A two-helix minibinder against a Flavobacteriaceae helix-turn-helix protein

Our site has a distinctive landmark: a phenylalanine on one of the target's helices, whose ring and backbone both meet the binder. The target is a helix-turn-helix protein from Flavobacteriaceae, and the sequence here may be just one domain of it. The binder is a pair of helices joined by a loop, 66 residues in all. Every structure and outcome we discuss is computed rather than measured, so each statement about binding is a prediction from a modeled interface.

The target sequence: MTDTTIEKLLATIGKRIQKHRLEIGLQPEDIAEMTGLTAPTIRNIENGKETYFSNFIAVCLAINIHPKEVLDISISIKPLFELSLPRKEKTRLTPRIDSFLETDFFNIERTANDVVEELAAIYKIQTKTSVVSVILKRKVEESALKIRKKGRLNFYKKK

The starting binder: MSERERRRRELERELRRARRNFQEFGDFFNYLEDNGGSEQLIRIVIAFIEHYFARIQATRAALEEL

The two are predicted to dock like this:
Amino acid sequence: MTDTTIEKLLATIGKRIQKHRLEIGLQPEDIAEMTGLTAPTIRNIENGKETYFSNFIAVCLAINIHPKEVLDISISIKPLFELSLPRKEKTRLTPRIDSFLETDFFNIERTANDVVEELAAIYKIQTKTSVVSVILKRKVEESALKIRKKGRLNFYKKK
Amino acid sequence: MSERERRRRELERELRRARRNFQEFGDFFNYLEDNGGSEQLIRIVIAFIEHYFARIQATRAALEEL
Repeated sequence: MTDTTIEKLLATIGKRIQKHRLEIGLQPEDIAEMTGLTAPTIRNIENGKETYFSNFIAVCLAINIHPKEVLDISISIKPLFELSLPRKEKTRLTPRIDSFLETDFFNIERTANDVVEELAAIYKIQTKTSVVSVILKRKVEESALKIRKKGRLNFYKKK
Repeated sequence: MSERERRRRELERELRRARRNFQEFGDFFNYLEDNGGSEQLIRIVIAFIEHYFARIQATRAALEEL
């Protein structure tokens, strides 16, 4: 499911990189020389193989295209979460969520929706569970929170 | 080196790679939060972050079973 979507995204990304490379008349070996990567690595990227995001950035710079233009792919959406409208710079949510870690808010299990509601109540910030969920998962990886899955919901609690 | 130790080292490498990309896509998400991005672009970046998070969790579970 999610892996299949990622495979399709990587394939599209690879094709876009190859198209731009061909348009400017470069060979994979030229990009390898420019980036310090290997020609097989460049070919693998073009064939939709996974690479580090930093390698992807380096290749985009070598072929003179902004990474966000390569990544801006129209996909058929089956939303698990409703996404926000196109975002301009707004108040960073991470420091606000960090403030909840300094209180007793996360002493009991909370969902991403609980955090959305608290951001609205305390900071008057409107946001979506999909955006909040990403921040909470980063806090799990930082070991500030732990995660427990029950059914379709993730529950977060102070570690 | 035993087969169990070989498998553990393989999983640890997989975990490190997944964590690196989780961090790098996360940093790009922060960049988009500060600078804006289309809804479509934000969806793509979230999809990659979720993918690497799931891989981290699965790899940790596999390590705990060794």

That landmark is target F53. The binder's first helix lies against it and also reaches target K137, R138 and E141. The second helix meets a hydrophobic patch around target I6, L9, L10 and I13. We compare each mutant with the working design, the best so far, which at the outset is the starting binder. Mutations always refer to binder residues.

We begin with Y31R, in the first helix, where the tyrosine only grazes target H66. Predicted affinity is essentially unchanged, and the working design stays. The arginine brushes target F53 instead, and binder R43 loses touch with target I77. Trading one marginal contact for another seems to matter little.

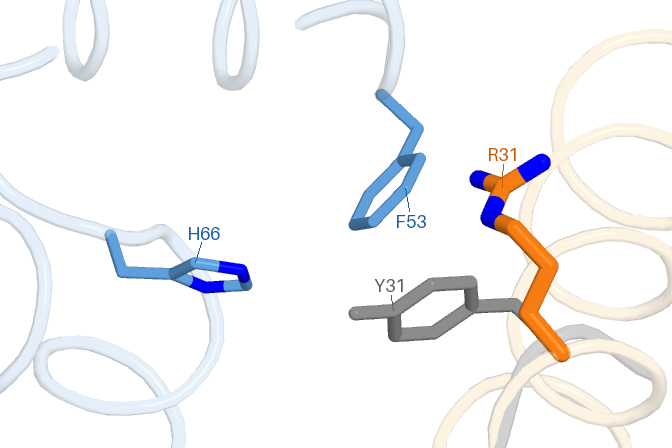
Y31R with target F53 and H66; in the close-ups, the old side chain is gray, the new one orange and the target's residues blue. Throughout, dashed lines are the polar contacts of just the one model drawn; the text follows the consensus of the predictions, so the two can differ.

Now take F28W. This first-helix phenylalanine rests against target F53, K68 and L71. The mutant ranks lower, and we leave it behind. It cannot be placed reliably on the target, so we have no new contacts to read. Tryptophan is aromatic too, but its larger ring may not fit the space.

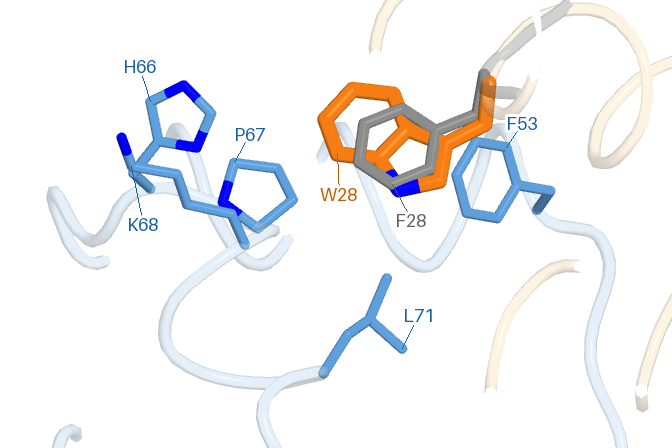
F28W with target F53, H66, P67, K68 and L71.

Y31F removes just the hydroxyl from the tyrosine that skims target H66. This mutant is predicted to bind more weakly. The phenylalanine keeps no consistent contact with the target. Since arginine is tolerated here, the position may prefer a side chain with a polar tip.

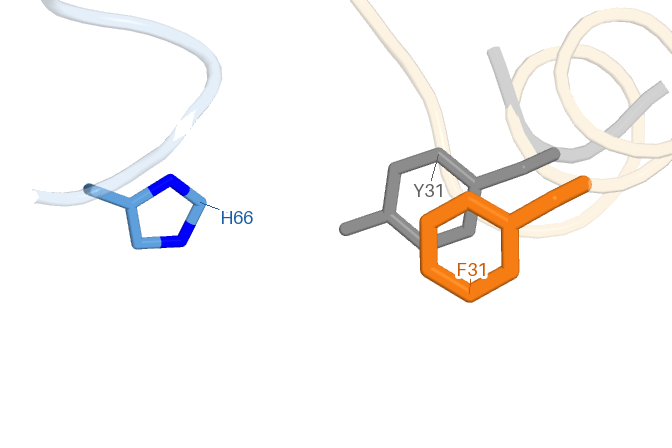
Y31F with target H66.

Next we pair R19D with G36L. Binder R19, in the first helix, forms a salt bridge with target E141, while G36, in the loop, lightly touches target E89. The pair is expected to hurt. The aspartate puts a negative charge near E141, the leucine skims target R87, and the binder shifts. Binder F28 loses target L71, and binder E33 loses its salt bridge and packing with target R92. Charge repulsion is a plausible cause, but so is the loss of a flexible loop glycine.

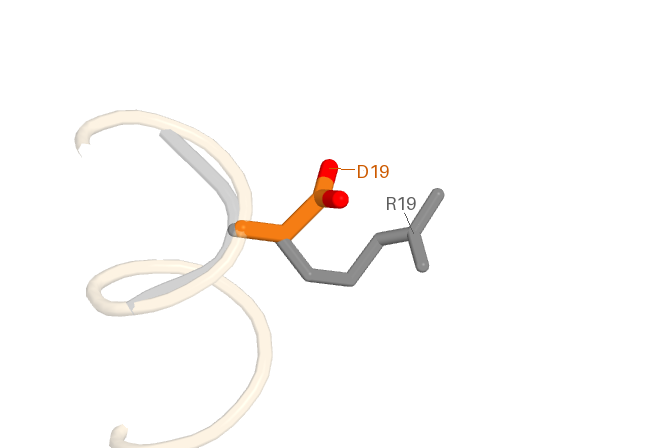
R19D, with the old binder laid onto the new pose and no target residue close enough to be drawn.

E39F and R43H both fall in the second helix. The glutamate makes glancing contact with target L83 and L85, and the arginine leans on target I77. The mutant ranks about level with the working design, which we keep. The new phenylalanine lies against target K128, the histidine just reaches target S130, and binder F29 picks up target I135. Either these positions contribute little, or the gains and losses cancel.

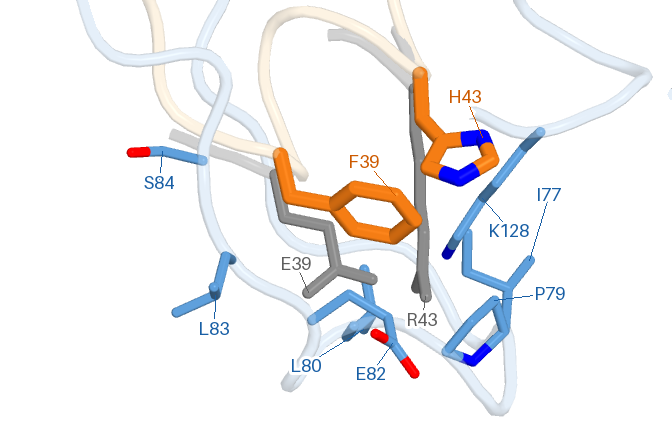
E39F and R43H with target I77, P79, L80, E82, L83, S84 and K128.

I44V shortens a second-helix side chain that sits against target L9 and I75. Predicted affinity increases, and this mutant becomes the working design. The valine keeps those neighbors and also meets target L71 and I73, although binder Q40 gives up its hydrogen bond to the I73 backbone. Notice that the smaller residue touches more of the target. Removing a methyl group probably lets the helix settle more snugly into this hydrophobic patch.

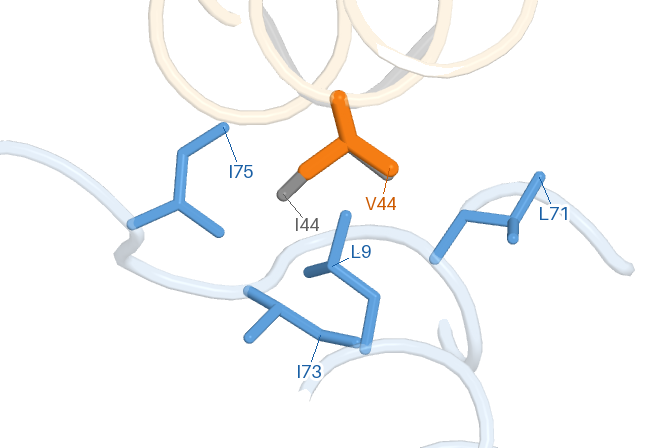
I44V with target L9, L71, I73 and I75.

On that background come V44P and E50G. The valine contacts target L9, L71, I73 and I75, and binder E50, further along the helix, lies against target K137 in a salt bridge. The mutant ranks far lower. Proline retains only L9 and I75, and glycine scarcely reaches K137. Binder S38 and Q40 also lose hydrogen bonds to target D72, in Q40's case to the backbone. Proline and glycine both tend to destabilize helices, so the damage may go beyond lost contacts, and we cannot divide it between them.

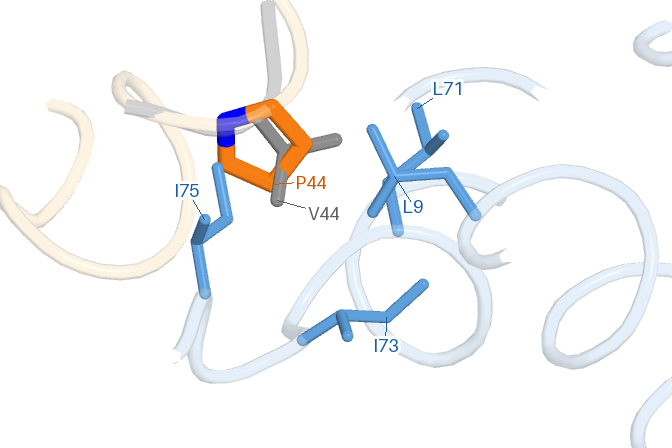
V44P with target L9, L71, I73 and I75.

F22R and F28L replace two rings in the first helix. F22 lies across target K137, R138 and E141, and F28 sits against target F53, K68 and L71. Predicted affinity decreases sharply, and the model finds no dependable binding arrangement. Arginine would bring a positive charge near K137 and R138, while leucine lacks phenylalanine's broad, flat face. Either could be responsible.

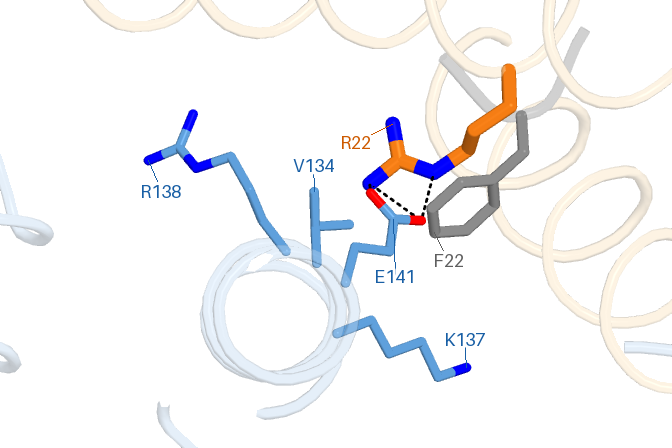
F22R with target V134, K137, R138 and E141.

We return to Y31F in a different setting: in the current working design, the tyrosine rests on target H66 and hydrogen bonds to it. The mutation is expected to hurt. The phenylalanine has no lasting contact with the target, which suggests that the hydroxyl holds the ring against the histidine.

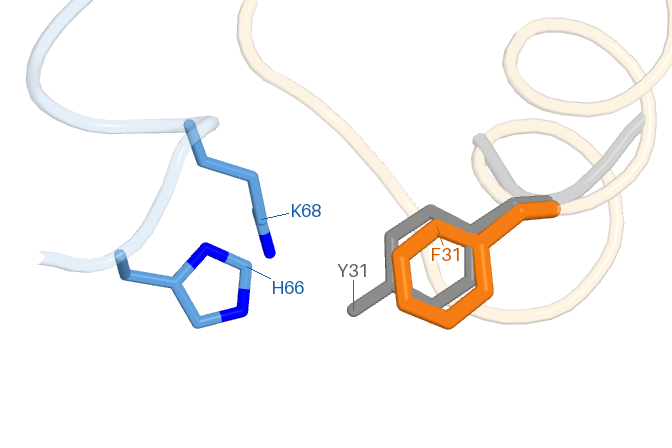
Y31F with target H66 and K68.

F28V puts a small, branched side chain where the ring meets target F53, K68 and L71. This mutant is predicted to bind much more weakly, and its placement on the target is uncertain. With tryptophan also ranking lower, and leucine part of a pair that does poorly, the likely explanation is a close match to phenylalanine's size and shape.

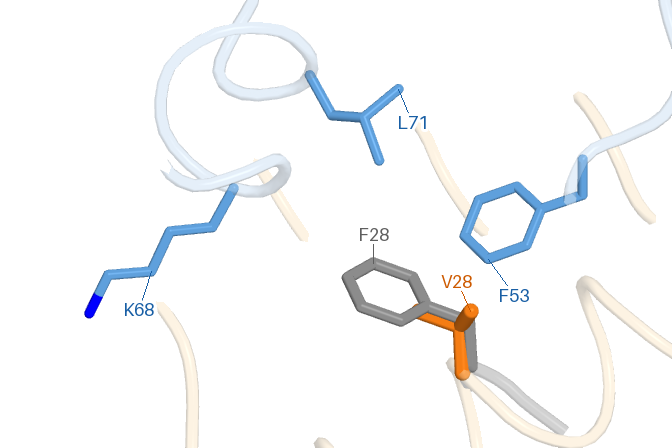
F28V with target F53, K68 and L71.

Consider Y52R. This second-helix tyrosine lies against target E50 and hydrogen bonds to it. The mutant ranks far below the working design. An arginine could in principle pair with that glutamate, but no trustworthy model of the complex emerges. Presumably a flexible, charged chain cannot supply the tyrosine's combination of a rigid ring and a well-placed hydroxyl.

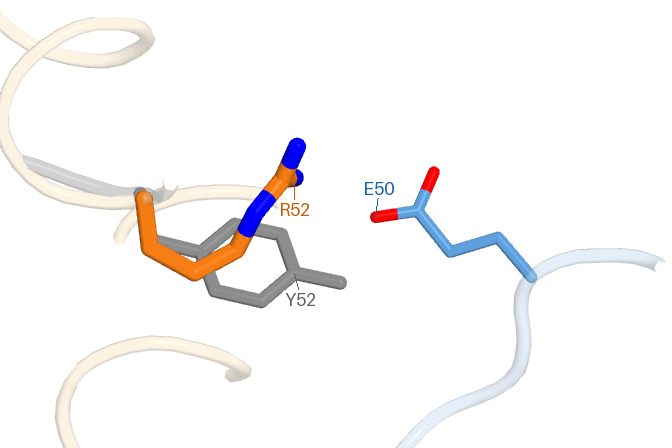
Y52R with target E50, the variant laid onto the earlier design's pose.

F22S comes with Q40R. Binder F22 covers target K137, R138 and E141. Q40, near the start of the second helix, hydrogen bonds to the side chain and backbone of target D72 and nestles against D72, I73 and S74. Predicted affinity decreases. The serine manages only a faint contact with E141. The arginine keeps the backbone bond and forms a salt bridge with D72, but loses I73 and S74. Elsewhere, binder I42 meets target L85, and binder E39 comes near the like charge of target E82. The new salt bridge apparently cannot offset the lost packing and possible repulsion.

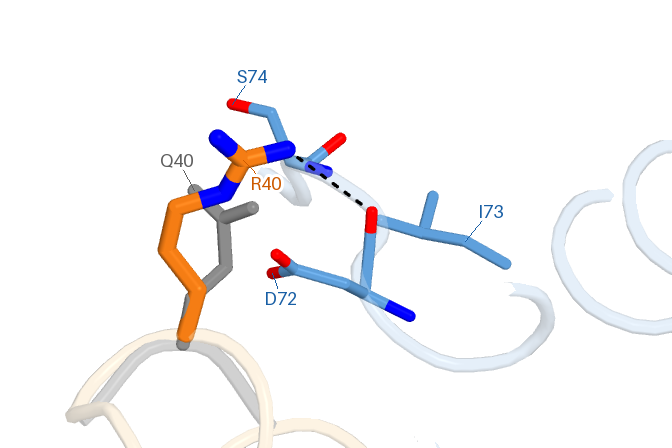
Q40R with target D72, I73 and S74.

Q40Y and E50Y replace the glutamine bonded to target D72 and the glutamate paired with target K137. Together they are expected to hurt. Y40 touches target I73 and S74 but loses D72. Y50 spreads over target M1, S133 and K137 and hydrogen bonds to the backbone of target S130, while binder I42 gains target L85. The added surface seems a poor exchange for the D72 hydrogen bonds and the K137 salt bridge, though we cannot tell which loss matters more.

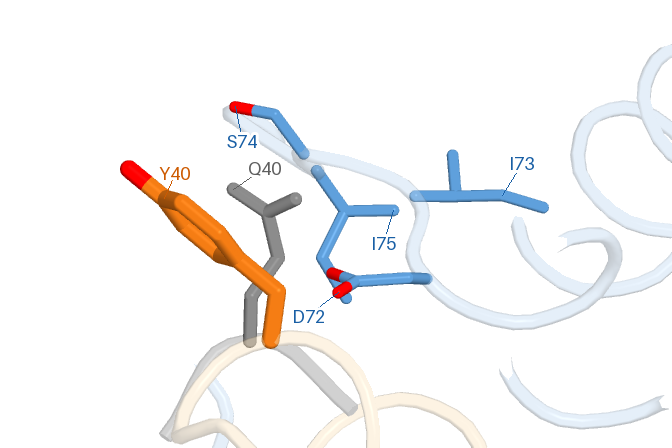
Q40Y with target D72, I73, S74 and I75.

L41I and R55Q are both in the second helix. The leucine lies against target K68 and L71, and the arginine makes a salt bridge with target E50. Predicted affinity decreases steeply. The isoleucine keeps the leucine's neighbors and adds target D72, whereas the glutamine hardly reaches E50. Binder L32 gains target K68, and binder E33 no longer rests on target R92. The lost salt bridge is a natural suspect, but isoleucine's branching near the backbone could also contribute.

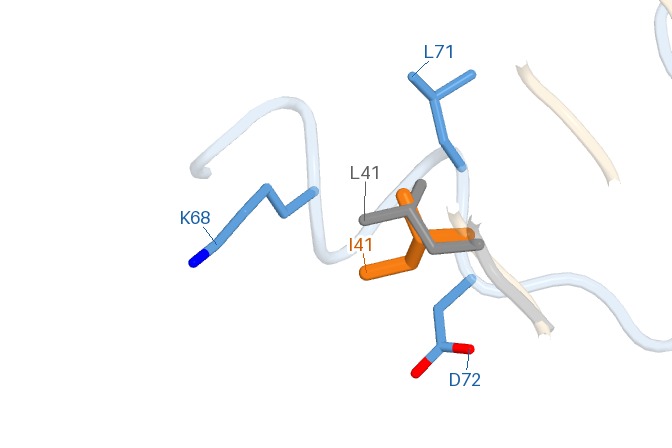
L41I with target K68, L71 and D72.

L41Q changes that same leucine, beside target K68 and L71, on its own. The mutant is predicted to bind more tightly and becomes the working design. The glutamine gives up L71, but hydrogen bonds to the K68 backbone and lies along K68 and target D72. Binder F28 gains target P67 and binder L32 gains K68, while binder E33 loses its packing with target R92 and binder S38 its bond to D72. An amide probably suits this spot because it can satisfy a backbone group between charged neighbors, which leucine cannot do.

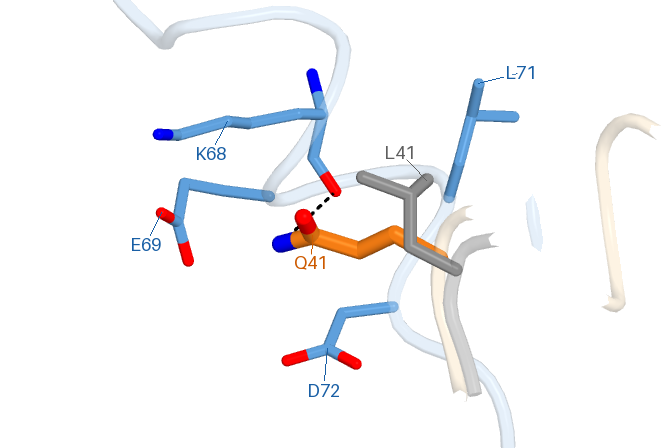
L41Q with target K68, E69, L71 and D72.

D27Y replaces a first-helix aspartate that forms a salt bridge with target R138. It is expected neither to help nor to hurt, so we keep the aspartate. The tyrosine only brushes R138, but binder N30 gains a hydrogen bond to that arginine, and binder I46 meets target V131. The salt bridge may be dispensable, or these contacts may compensate for it.

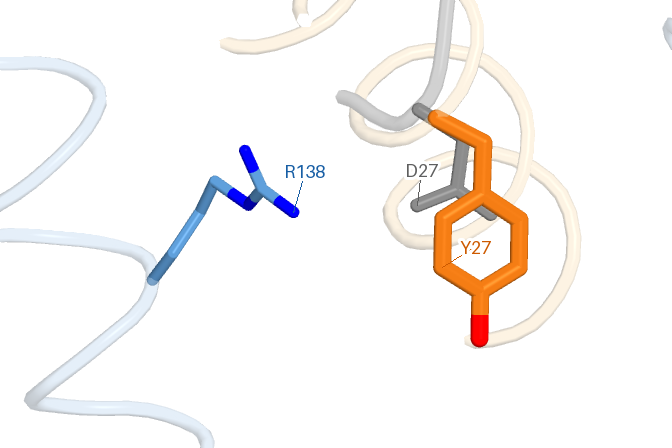
D27Y with target R138.

E24G and G26S sit close together in the first helix. The glutamate rests on target F53 and hydrogen bonds to the backbone of F53 and to both the backbone and side chain of target S54. The glycine, in the starting model, bonds through its backbone to target R138. This mutant ranks higher, and both mutations are carried forward. G24 only skims F53, S26 lies against R138, and binder R20 loses its hydrogen bond to S54. The contacts do not readily explain the gain. Serine's packing may help, or the glutamate may have been costly to bury, but neither mutation is tested alone.

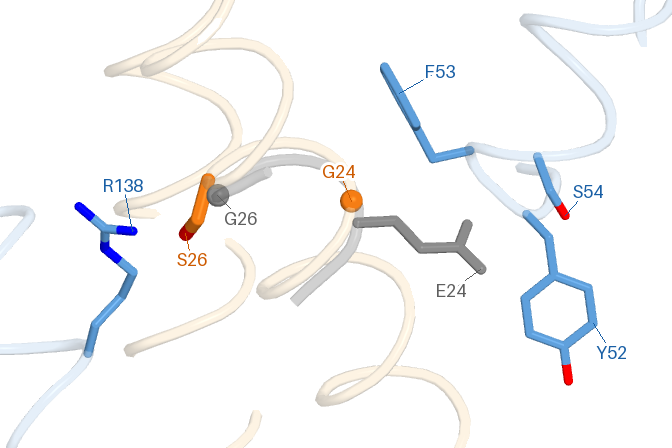
E24G and G26S with target Y52, F53, S54 and R138.

This is our best design overall. It carries E24G, G26S, L41Q and I44V, ranks far higher than the starting binder, and has a confidently predicted interface.

Its sequence: MSERERRRRELERELRRARRNFQGFSDFFNYLEDNGGSEQQIRVVIAFIEHYFARIQATRAALEEL

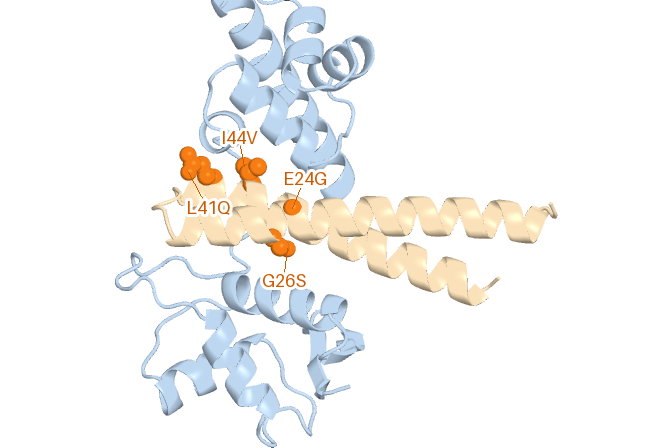
The whole final complex, with the target pale blue, the binder pale orange and the side chains that differ from the start as orange spheres.

So what does this target want? The predictions most clearly favor phenylalanine at binder position 28, against target F53, P67, K68 and L71, and tyrosine at 52, against target E50. They favor a compact valine at 44 in the hydrophobic patch, glutamine at 41 to reach the target's K68 backbone, and a polar tip at 31, where tyrosine bonds to target H66. Binder F48 also covers the hydrophobic patch, and binder F53 meets target K137, V140 and I147, but neither is tested.

With less certainty, because the evidence comes from paired mutations, the predictions favor keeping binder F22 across target K137, R138 and E141, binder Q40 at target D72, and glycine at 24 together with serine at 26. The same goes for the salt bridges from binder R19, E50 and R55 to target E141, K137 and E50, respectively. Binder positions 27, 39 and 43 look more forgiving. The changes to avoid, on these predictions, are resizing the ring at 28, swapping the tyrosine at 52 for arginine, and probably putting proline in the second helix or an acid beside target E141.